The starting design was an 89-residue helical minibinder, and its target was an anti-sigma factor antagonist from Cyanophyceae, possibly a single domain of that protein. The binder had no reliably predicted way of sitting on the target, so none of its contacts could be trusted. All structures here are predictions, and every binding outcome was computed from them, not measured.

Target sequence: MTLTLEHQVILFQPQGRIDLEGGIALSEQMAQVTPQNHQLWIIDLTQVDFMDSSGLVSLVTGLKSARQSGCRLVLCGVQPPVRLVLELTHLDSVFEIFSCYEDIL

Starting binder: SNELEKYLNELDELADEYIEILYSKDIDSEEKERRLEELKDRMLKIIDEIAEKYPEYADKIKEIVENTPDNAAAWAVIVVYYIKYIFYN

Computed backbone of the complex, before any changes:
């Protein structure tokens, strides 16, 4: 029997710019979560209108933390400026990406 | 294999150090740049060894390394995690 519980979902909703400062802030938010096996981590990028390579580190750091703890990390709501960054760095093939939050659940 | 796992573990440790230095608020910009460049050089040596030992993946490895700009702040994260992706997906 597989148990899928709503409280096994951790949602991060950064806003605005994920540059060096925004990336550090997102990483700090993710570090406050105690990872538990089978959790689903969602980074909802709907309200993010800028990302550079310094901010991108936060997404990969989160992915590493999630995988080390048996958690799944997904992205959703990726806007055009951020989509370009992911495509240029080839990370669009590494991350699991959904159109919106509702498509994940 | 044990040998591939040793290479990937070494890269993982270097990438972790790279991330720690990149995101540090306590290291001055010139020292940060120097340390990140040293870590990049060490990672590239290991990546070259992987490409020699696993020639069936060498073209993919070369592609991601060459397509990632040398001055990208996230260089290690992009390159190392994509290399791991090649071998685990």
């Amino acid at each position: 029997m597989t148990l899928t519980l709503e409280h096994q979902v951790i949602l991060f909703q950064p806003q605005g710019r994920i540059d060096l400062e925004g990336g550090i802030a997102l990483s700090e938010q993710m570090a406050q979560v105690t990872p538990q096996n089978h959790q689903l981590w969602i980074i909802d990028l709907t309200q993010v209108d800028f990302m550079d390579s310094s901010g991108l580190v936060s997404l990969v750091t989160g992915l590493k933390s999630a995988r080390q703890s048996g958690c799944r990390l997904v992205l959703c709501g990726v806007q055009p400026p951020v989509r370009l960054v992911l495509e240029l760095t080839h990370l669009d093939s590494v991350f699991e990406i959904f159109s919106c939050y509702e498509d994940i659940l | 294999s044990n040998e591939l796992e040793k290479y990937l573990n070494e890269l993982d440790e270097l990438a972790d150090e790279y991330i720690e230095i990149l995101y540090s608020k306590d290291i001055d910009s010139e020292e940060k740049e120097r340390r990140l460049e040293e870590l990049k050089d060490r990672m590239l040596k290991i990546i070259d060894e992987i490409a020699e030992k696993y020639p069936e993946y060498a073209d993919k490895i070369k592609e991601i390394v060459e397509n990632t700009p040398d001055n990208a702040a996230a260089w290690a994260v992009i390159v190392v995690y994509y290399i791991k992706y090649i071998f685990y997906n």

## Variant 1: position 74

Ala74 to Ile, in the binder's fourth helix, was predicted to loosen the grip on the target. The edit put a branched hydrophobic side chain in place of a methyl group. Neither design had a dependable pose, so contacts could not explain the loss, and the starting design was kept.

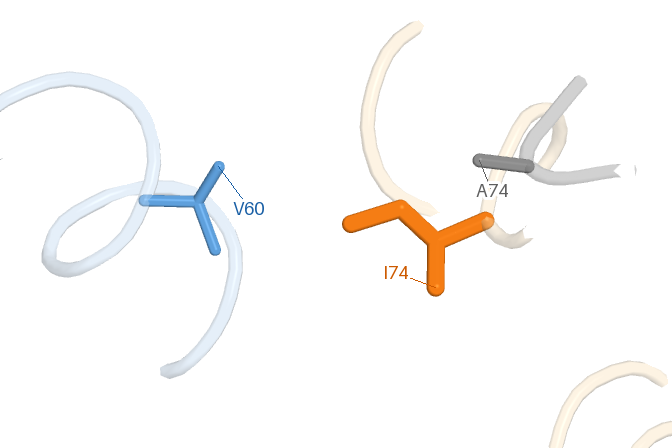
Ala74 to Ile near target Val60, with the old side chain in gray, the new one in orange and target residues in blue. These views use one predicted model apiece and draw its polar contacts as dashes; the discussion ignores those that don't recur across predictions.

## Variant 2: positions 73 and 81

Once Ala73 to Phe and Tyr81 to Ile were made, the binder was expected to hold the target more loosely than the starting design. The fourth helix gained an aromatic ring at one position and lost one at another. The pose remained uncertain, neither edit could be singled out, and both were dropped.

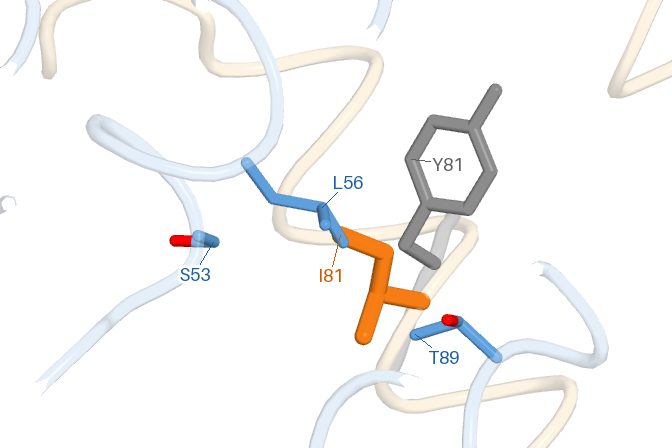
Tyr81 to Ile, with target Ser53, Leu56 and Thr89.

## Variant 3: position 84

Relative to the starting design, Lys84 to Glu made the predicted interaction stronger. The binder now took a credible pose, in which Glu84, near the end of the fourth helix, just brushed target Lys64. So light a contact explained little alone, but replacing a positive charge with a negative one beside a target lysine plausibly removed a repulsion. This became the best design so far.

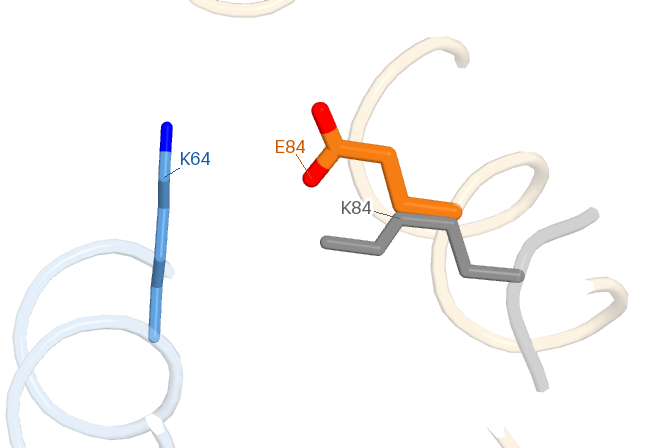
Lys84 to Glu, with target Lys64.

## Variant 4: position 22

Leu22 to Glu was computed to be strongly negative for binding against the best design so far. Leu22, in the binder's first helix, had rested against target Leu20; with glutamate there, the pose became unreliable. A carboxylate is costly to strip of water and was probably a poor partner for that leucine. Leu22 stayed.

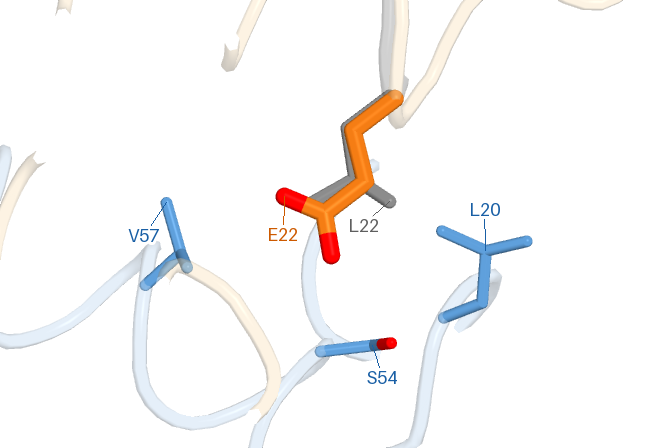
Leu22 to Glu, with target Leu20, Ser54 and Val57.

## Variant 5: positions 16 and 23

The binder bearing Asp16 to Gln and Tyr23 to Asn was predicted to engage the target far less tightly than the best design so far. Both positions lay in the first helix. Asp16 had formed a salt bridge with target Lys64. Tyr23 had packed against target Leu20, Gly23, Ile24 and Val57, and hydrogen-bonded to the backbone of target Ser54 and Ser58.

Glutamine lacks the charge and asparagine the broad ring, so either edit could have cost the binder its settled pose. Neither was kept.

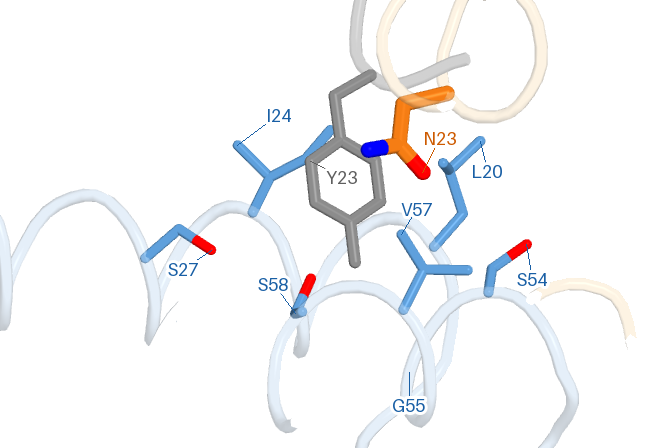
Tyr23 to Asn, with target Leu20, Ile24, Ser27, Ser54, Gly55, Val57 and Ser58.

## Variant 6: positions 16 and 22

Carrying Asp16 to Ser and Leu22 to Gln, the binder was expected to attach much less firmly, and it could no longer be placed with confidence. Serine removed the charge that had paired with target Lys64, while glutamine put a polar amide where leucine had met target Leu20. The result agreed with a need for hydrophobicity at position 22, though the loss of Asp16 might also have accounted for it. Both edits were discarded.

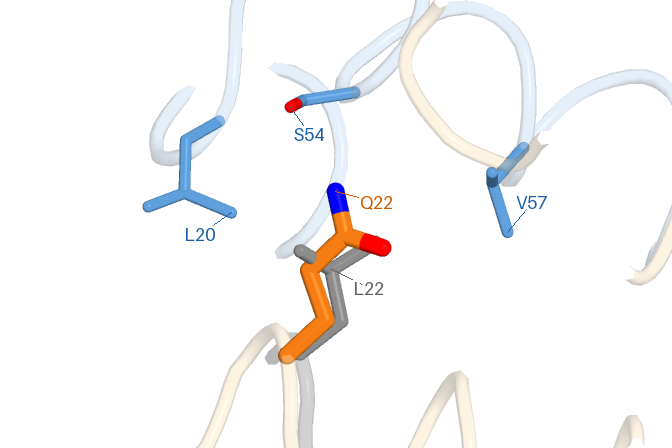
Leu22 to Gln, with target Leu20, Ser54 and Val57.

## Variant 7: positions 23 and 85

The form with Tyr23 to Lys and Tyr85 to Asp had a far weaker predicted grip. Tyr23 had covered the target patch around Leu20, Ile24 and Val57, and Tyr85, in the fourth helix, had leaned on target Val94. Each edit set a charge against nonpolar surface, a likely reason that no dependable pose remained. Their effects could not be separated, and the best design so far still carried only Lys84 to Glu.

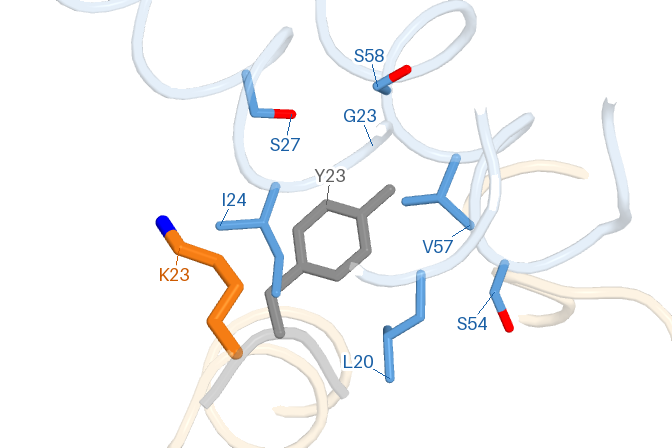
Tyr23 to Lys, with target Leu20, Gly23, Ile24, Ser27, Ser54, Val57 and Ser58.

## Variant 8: positions 23 and 72

With Tyr23 to Phe and Ala72 to Ser in place, the binder was predicted to grip more tightly than the best design so far. Phe23 gave up the hydroxyl's hydrogen bonds but kept the ring's packing and extended it to target Ser58. In the loop before the fourth helix, Ala72 had only grazed target Ser53, whereas Ser72 hydrogen-bonded to it.

Elsewhere, binder Glu63 gained packing and a hydrogen bond with target His90, binder Asn67 met target Leu88, and binder Ala74 lost its packing on target Val57. Neither edit could take sole credit, but the ring at position 23 seemed to matter more than its hydroxyl. Both were carried forward.

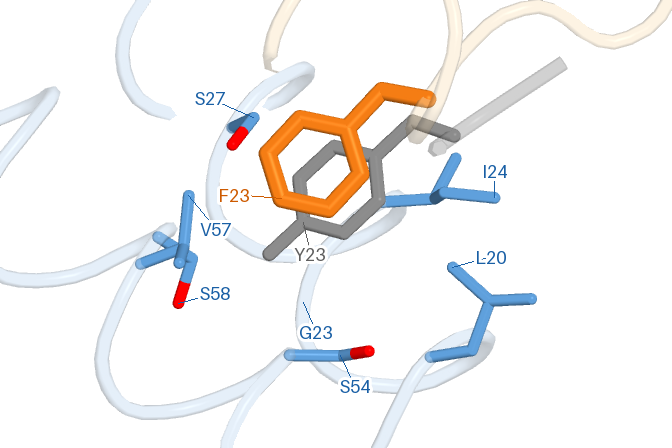
Tyr23 to Phe, with target Leu20, Gly23, Ile24, Ser27, Ser54, Val57 and Ser58.

## Variant 9: position 64

Relative to the best design so far, Ile64 to Leu made the modelled interaction weaker. Ile64, in the binder's third helix, had packed against target Thr89, which leucine scarcely reached. Binder Glu63 also lost its hydrogen bond to target His90, and binder Asn67 and Thr68 lost their packing on target Leu88 and Ser53, respectively. The two side chains are the same size, so the position of the branch probably governed the fit. Ile64 stayed.

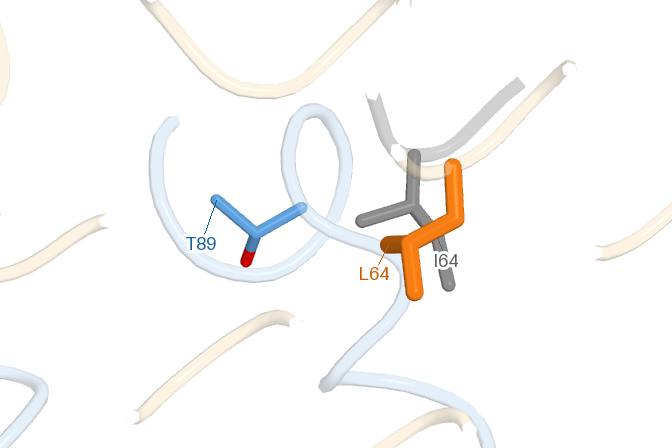
Ile64 to Leu, with target Thr89.

## Variant 10: positions 77, 81 and 82

Val77 to Thr, Tyr81 to Asp and Tyr82 to Met were together computed to be strongly negative for binding. These fourth-helix residues had all packed on the target: Val77 on its Val57, Tyr81 on its Val60 and Lys64, and Tyr82 on its His90 and Val94. The variant had no trustworthy pose. Removing rings and adding polarity probably spoiled this face, and any attraction between Asp81 and target Lys64 did not compensate. None of the edits was kept or could be blamed alone.

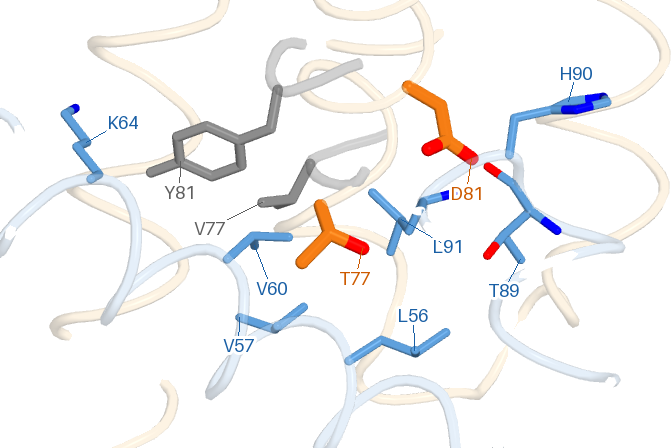
Tyr81 to Asp and Val77 to Thr, with target Leu56, Val57, Val60, Lys64, Thr89, His90 and Leu91.

## Variant 11: positions 22, 69 and 81

The binder bearing Leu22 to Phe, Pro69 to Glu and Tyr81 to Gln was predicted to engage far less tightly, and its placement became uncertain. Leu22 had packed on target Leu20 and Val57, the loop residue Pro69 on target Asp52, Leu56 and Val85, and Tyr81 on target Val60 and Lys64.

Phenylalanine may have been too bulky, glutamate may have loosened the loop or repelled target Asp52, and glutamine offered less packing surface than tyrosine. The variant could not distinguish these explanations and was set aside.

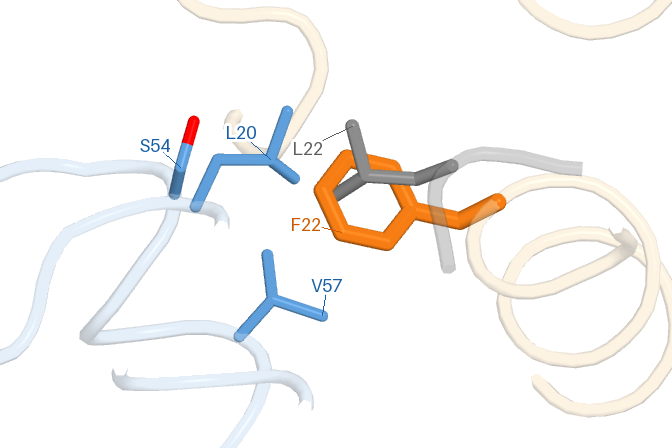
Leu22 to Phe, with target Leu20, Ser54 and Val57.

## Variant 12: positions 32, 74 and 82

Carrying Lys32 to Arg, Ala74 to Asn and Tyr82 to Trp, the binder was expected to attach much more firmly than the best design so far. Ala74 had simply packed on target Ser53. Asn74 kept that contact, reached target Val57 and hydrogen-bonded to target Ser53 and Ser54, suitable partners for an amide that can both donate and accept.

Arg32, in the second helix, just brushed target Leu20, where lysine had made no steady contact. Trp82 only skimmed target His90, Ser93 and Val94, although tyrosine had packed on the histidine and valine. The contacts pointed toward Asn74 without isolating it, and all three edits were carried forward.

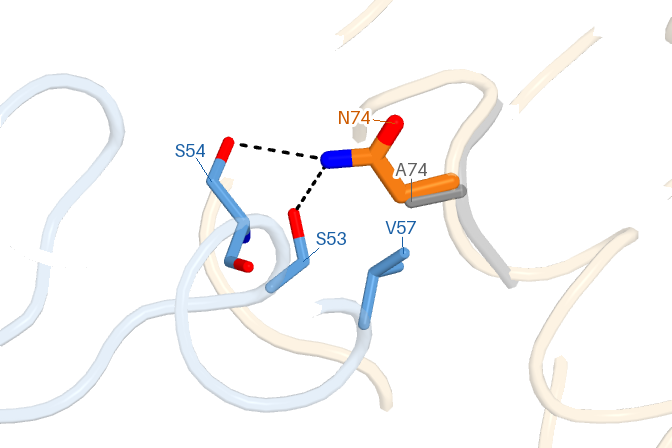
Ala74 to Asn, with target Ser53, Ser54 and Val57.

## Variant 13: position 74

The Asn74 to Ser form had a far weaker predicted grip than the best design so far. Serine still packed on target Ser53 but lost the hydrogen bonds and the contact with target Val57, probably because it was too short. Binder Asp16 lost its salt bridge to target Lys64, and binder Lys25 and Lys60 lost their packing on target Ile24 and His90, respectively.

Binder Trp82 gained packing on target Leu91 and Val94, and binder Glu84 paired with target Lys64, but these did not make up the difference. Asn74 stayed.

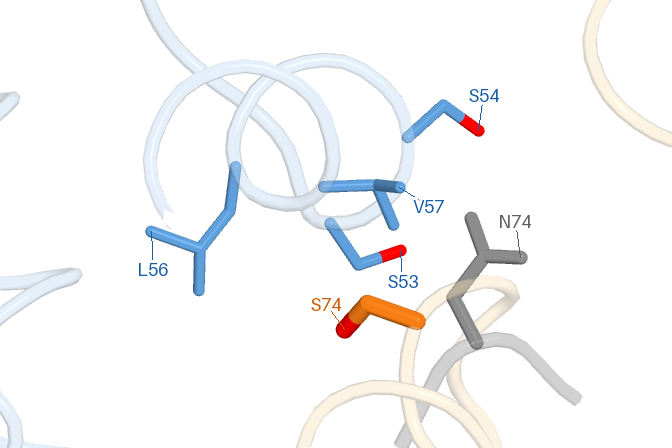
Asn74 to Ser, with target Ser53, Ser54, Leu56 and Val57.

## Variant 14: position 80

Once Val80 to Tyr was made, the binder was predicted to hold the target more tightly than the best design so far. Val80, in the fourth helix, had made no lasting target contact, while the longer tyrosine just reached target Lys64. Binder Glu84 also gained a salt bridge with target Arg67. The benefit may therefore have been partly indirect, through a small adjustment at this edge of the interface. Tyr80 was carried forward.

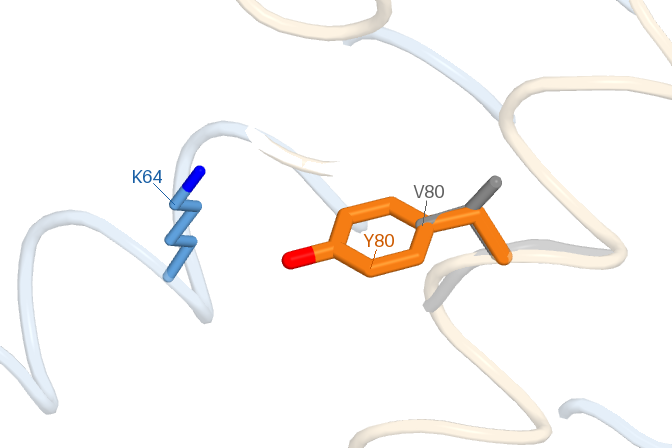
Val80 to Tyr, with target Lys64.

## Variant 15: position 71

Relative to the best design so far, Asn71 to Leu made the predicted interaction much weaker. Asn71, in the loop before the fourth helix, had only grazed target Ser53, and leucine made no steady contact. That small difference hardly explained the outcome. However, binder Pro69 lost its packing on target Ser53, binder Ile64 came away from target Thr89, and the bridge from binder Glu84 to target Arg67 disappeared. Asparagine often stabilizes turns and helix starts, so it may have been shaping the loop. It was retained.

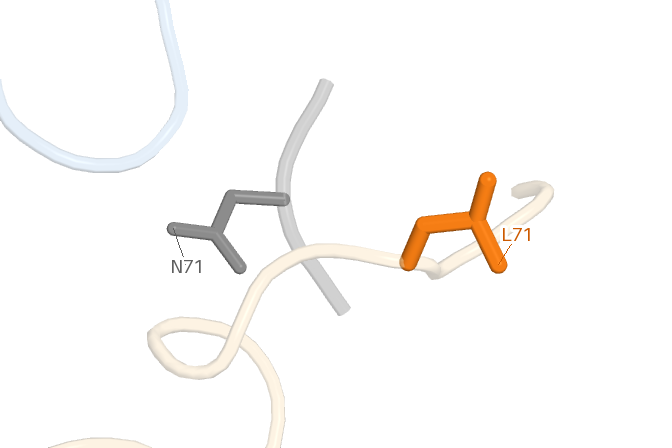
Asn71 to Leu, with no target residue close enough to be drawn.

## Variant 16: position 67

Asn67 to Leu was computed to be strongly negative for binding. At this third-helix position, both side chains packed on target Leu88, so the hydrophobic replacement found no new partner. Meanwhile, binder Pro69 lost its packing on target Asp52, Ser53 and Val85. The edit seemed to have disturbed the adjoining loop, and Asn67 stayed.

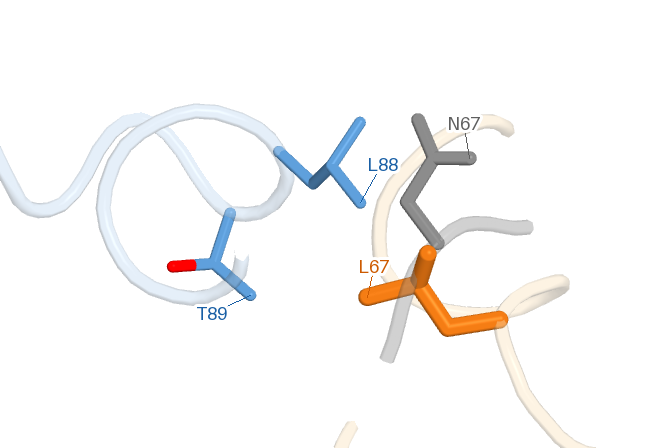
Asn67 to Leu, with target Leu88 and Thr89.

## Variant 17: position 74

The binder bearing Asn74 to His was predicted to engage the target far less tightly than the best design so far. Histidine packed on target Ser53, Ser54 and Val57 and kept the hydrogen bond to Ser54, but lost the one to Ser53. Binder Glu84 also lost its bridge to target Arg67. As serine had failed to do too, the bulkier ring could not bond to both target serines, suggesting that the amide's reach and geometry mattered. The edit was dropped.

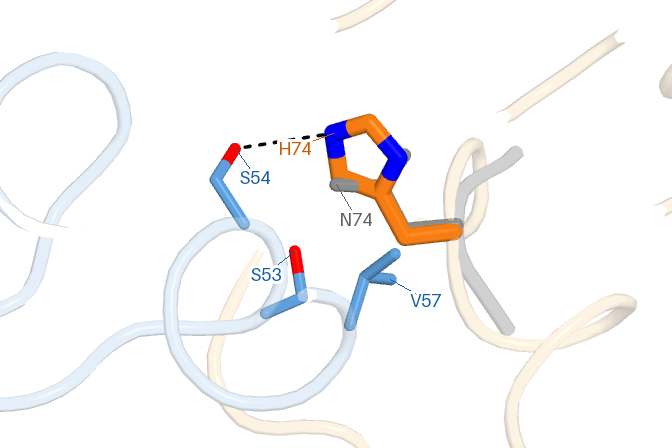
Asn74 to His, with target Ser53, Ser54 and Val57.

## The final design

The best design overall was variant 14, which carried Tyr23 to Phe, Lys32 to Arg, Ala72 to Ser, Ala74 to Asn, Val80 to Tyr, Tyr82 to Trp and Lys84 to Glu. Its predicted binding was far stronger than that of the start, and its interface was modelled with confidence.

Final binder: SNELEKYLNELDELADEYIEILFSKDIDSEERERRLEELKDRMLKIIDEIAEKYPEYADKIKEIVENTPDNSANWAVIVYYWIEYIFYN

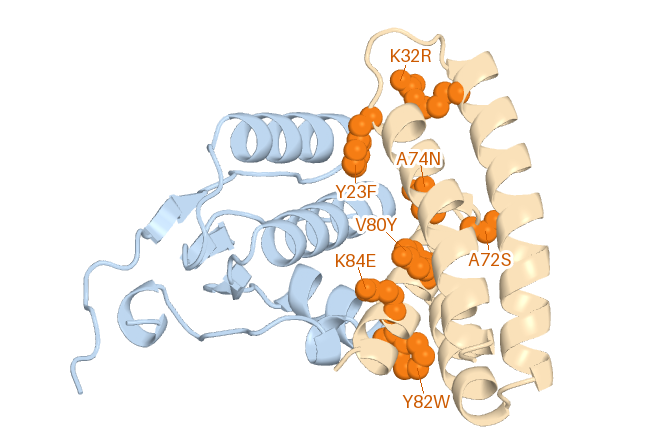
The whole final complex, with the target in pale blue, the binder in pale orange and side chains that differ from the start as orange spheres.

## What this target wants

The predictions favored hydrophobic cover for target Leu20, Ile24 and Val57, supplied by binder Leu22 and Phe23. Binder Val77, Ile78, Tyr81 and Tyr85 extended the packing across target Leu56, Val57, Val60, Leu91 and Val94, while binder Ile64 suited target Thr89 better than leucine did. Variants that put polar or charged residues at positions 22, 23, 77, 81 or 85 fared poorly, although only Leu22 to Glu was tested alone.

At target Ser53 and Ser54, the predictions favored precisely placed hydrogen bonds, with asparagine at binder position 74 well ahead of serine or histidine. Nearby, binder Pro69 packed on the target and binder Asp70 hydrogen-bonded to target Ser53. The models also favored keeping binder Asn67 and Asn71, where leucine was costly despite the modest direct contacts of those residues.

Around target Lys64 and Arg67, the predictions favored acidic partners: binder Asp12 and Asp16 paired with the lysine and Glu84 with the arginine, with Tyr80 helping at the rim. The choices to avoid, on these models, were lysine at position 84, charge against the hydrophobic patches, and edits that unseated the loop at target Ser53.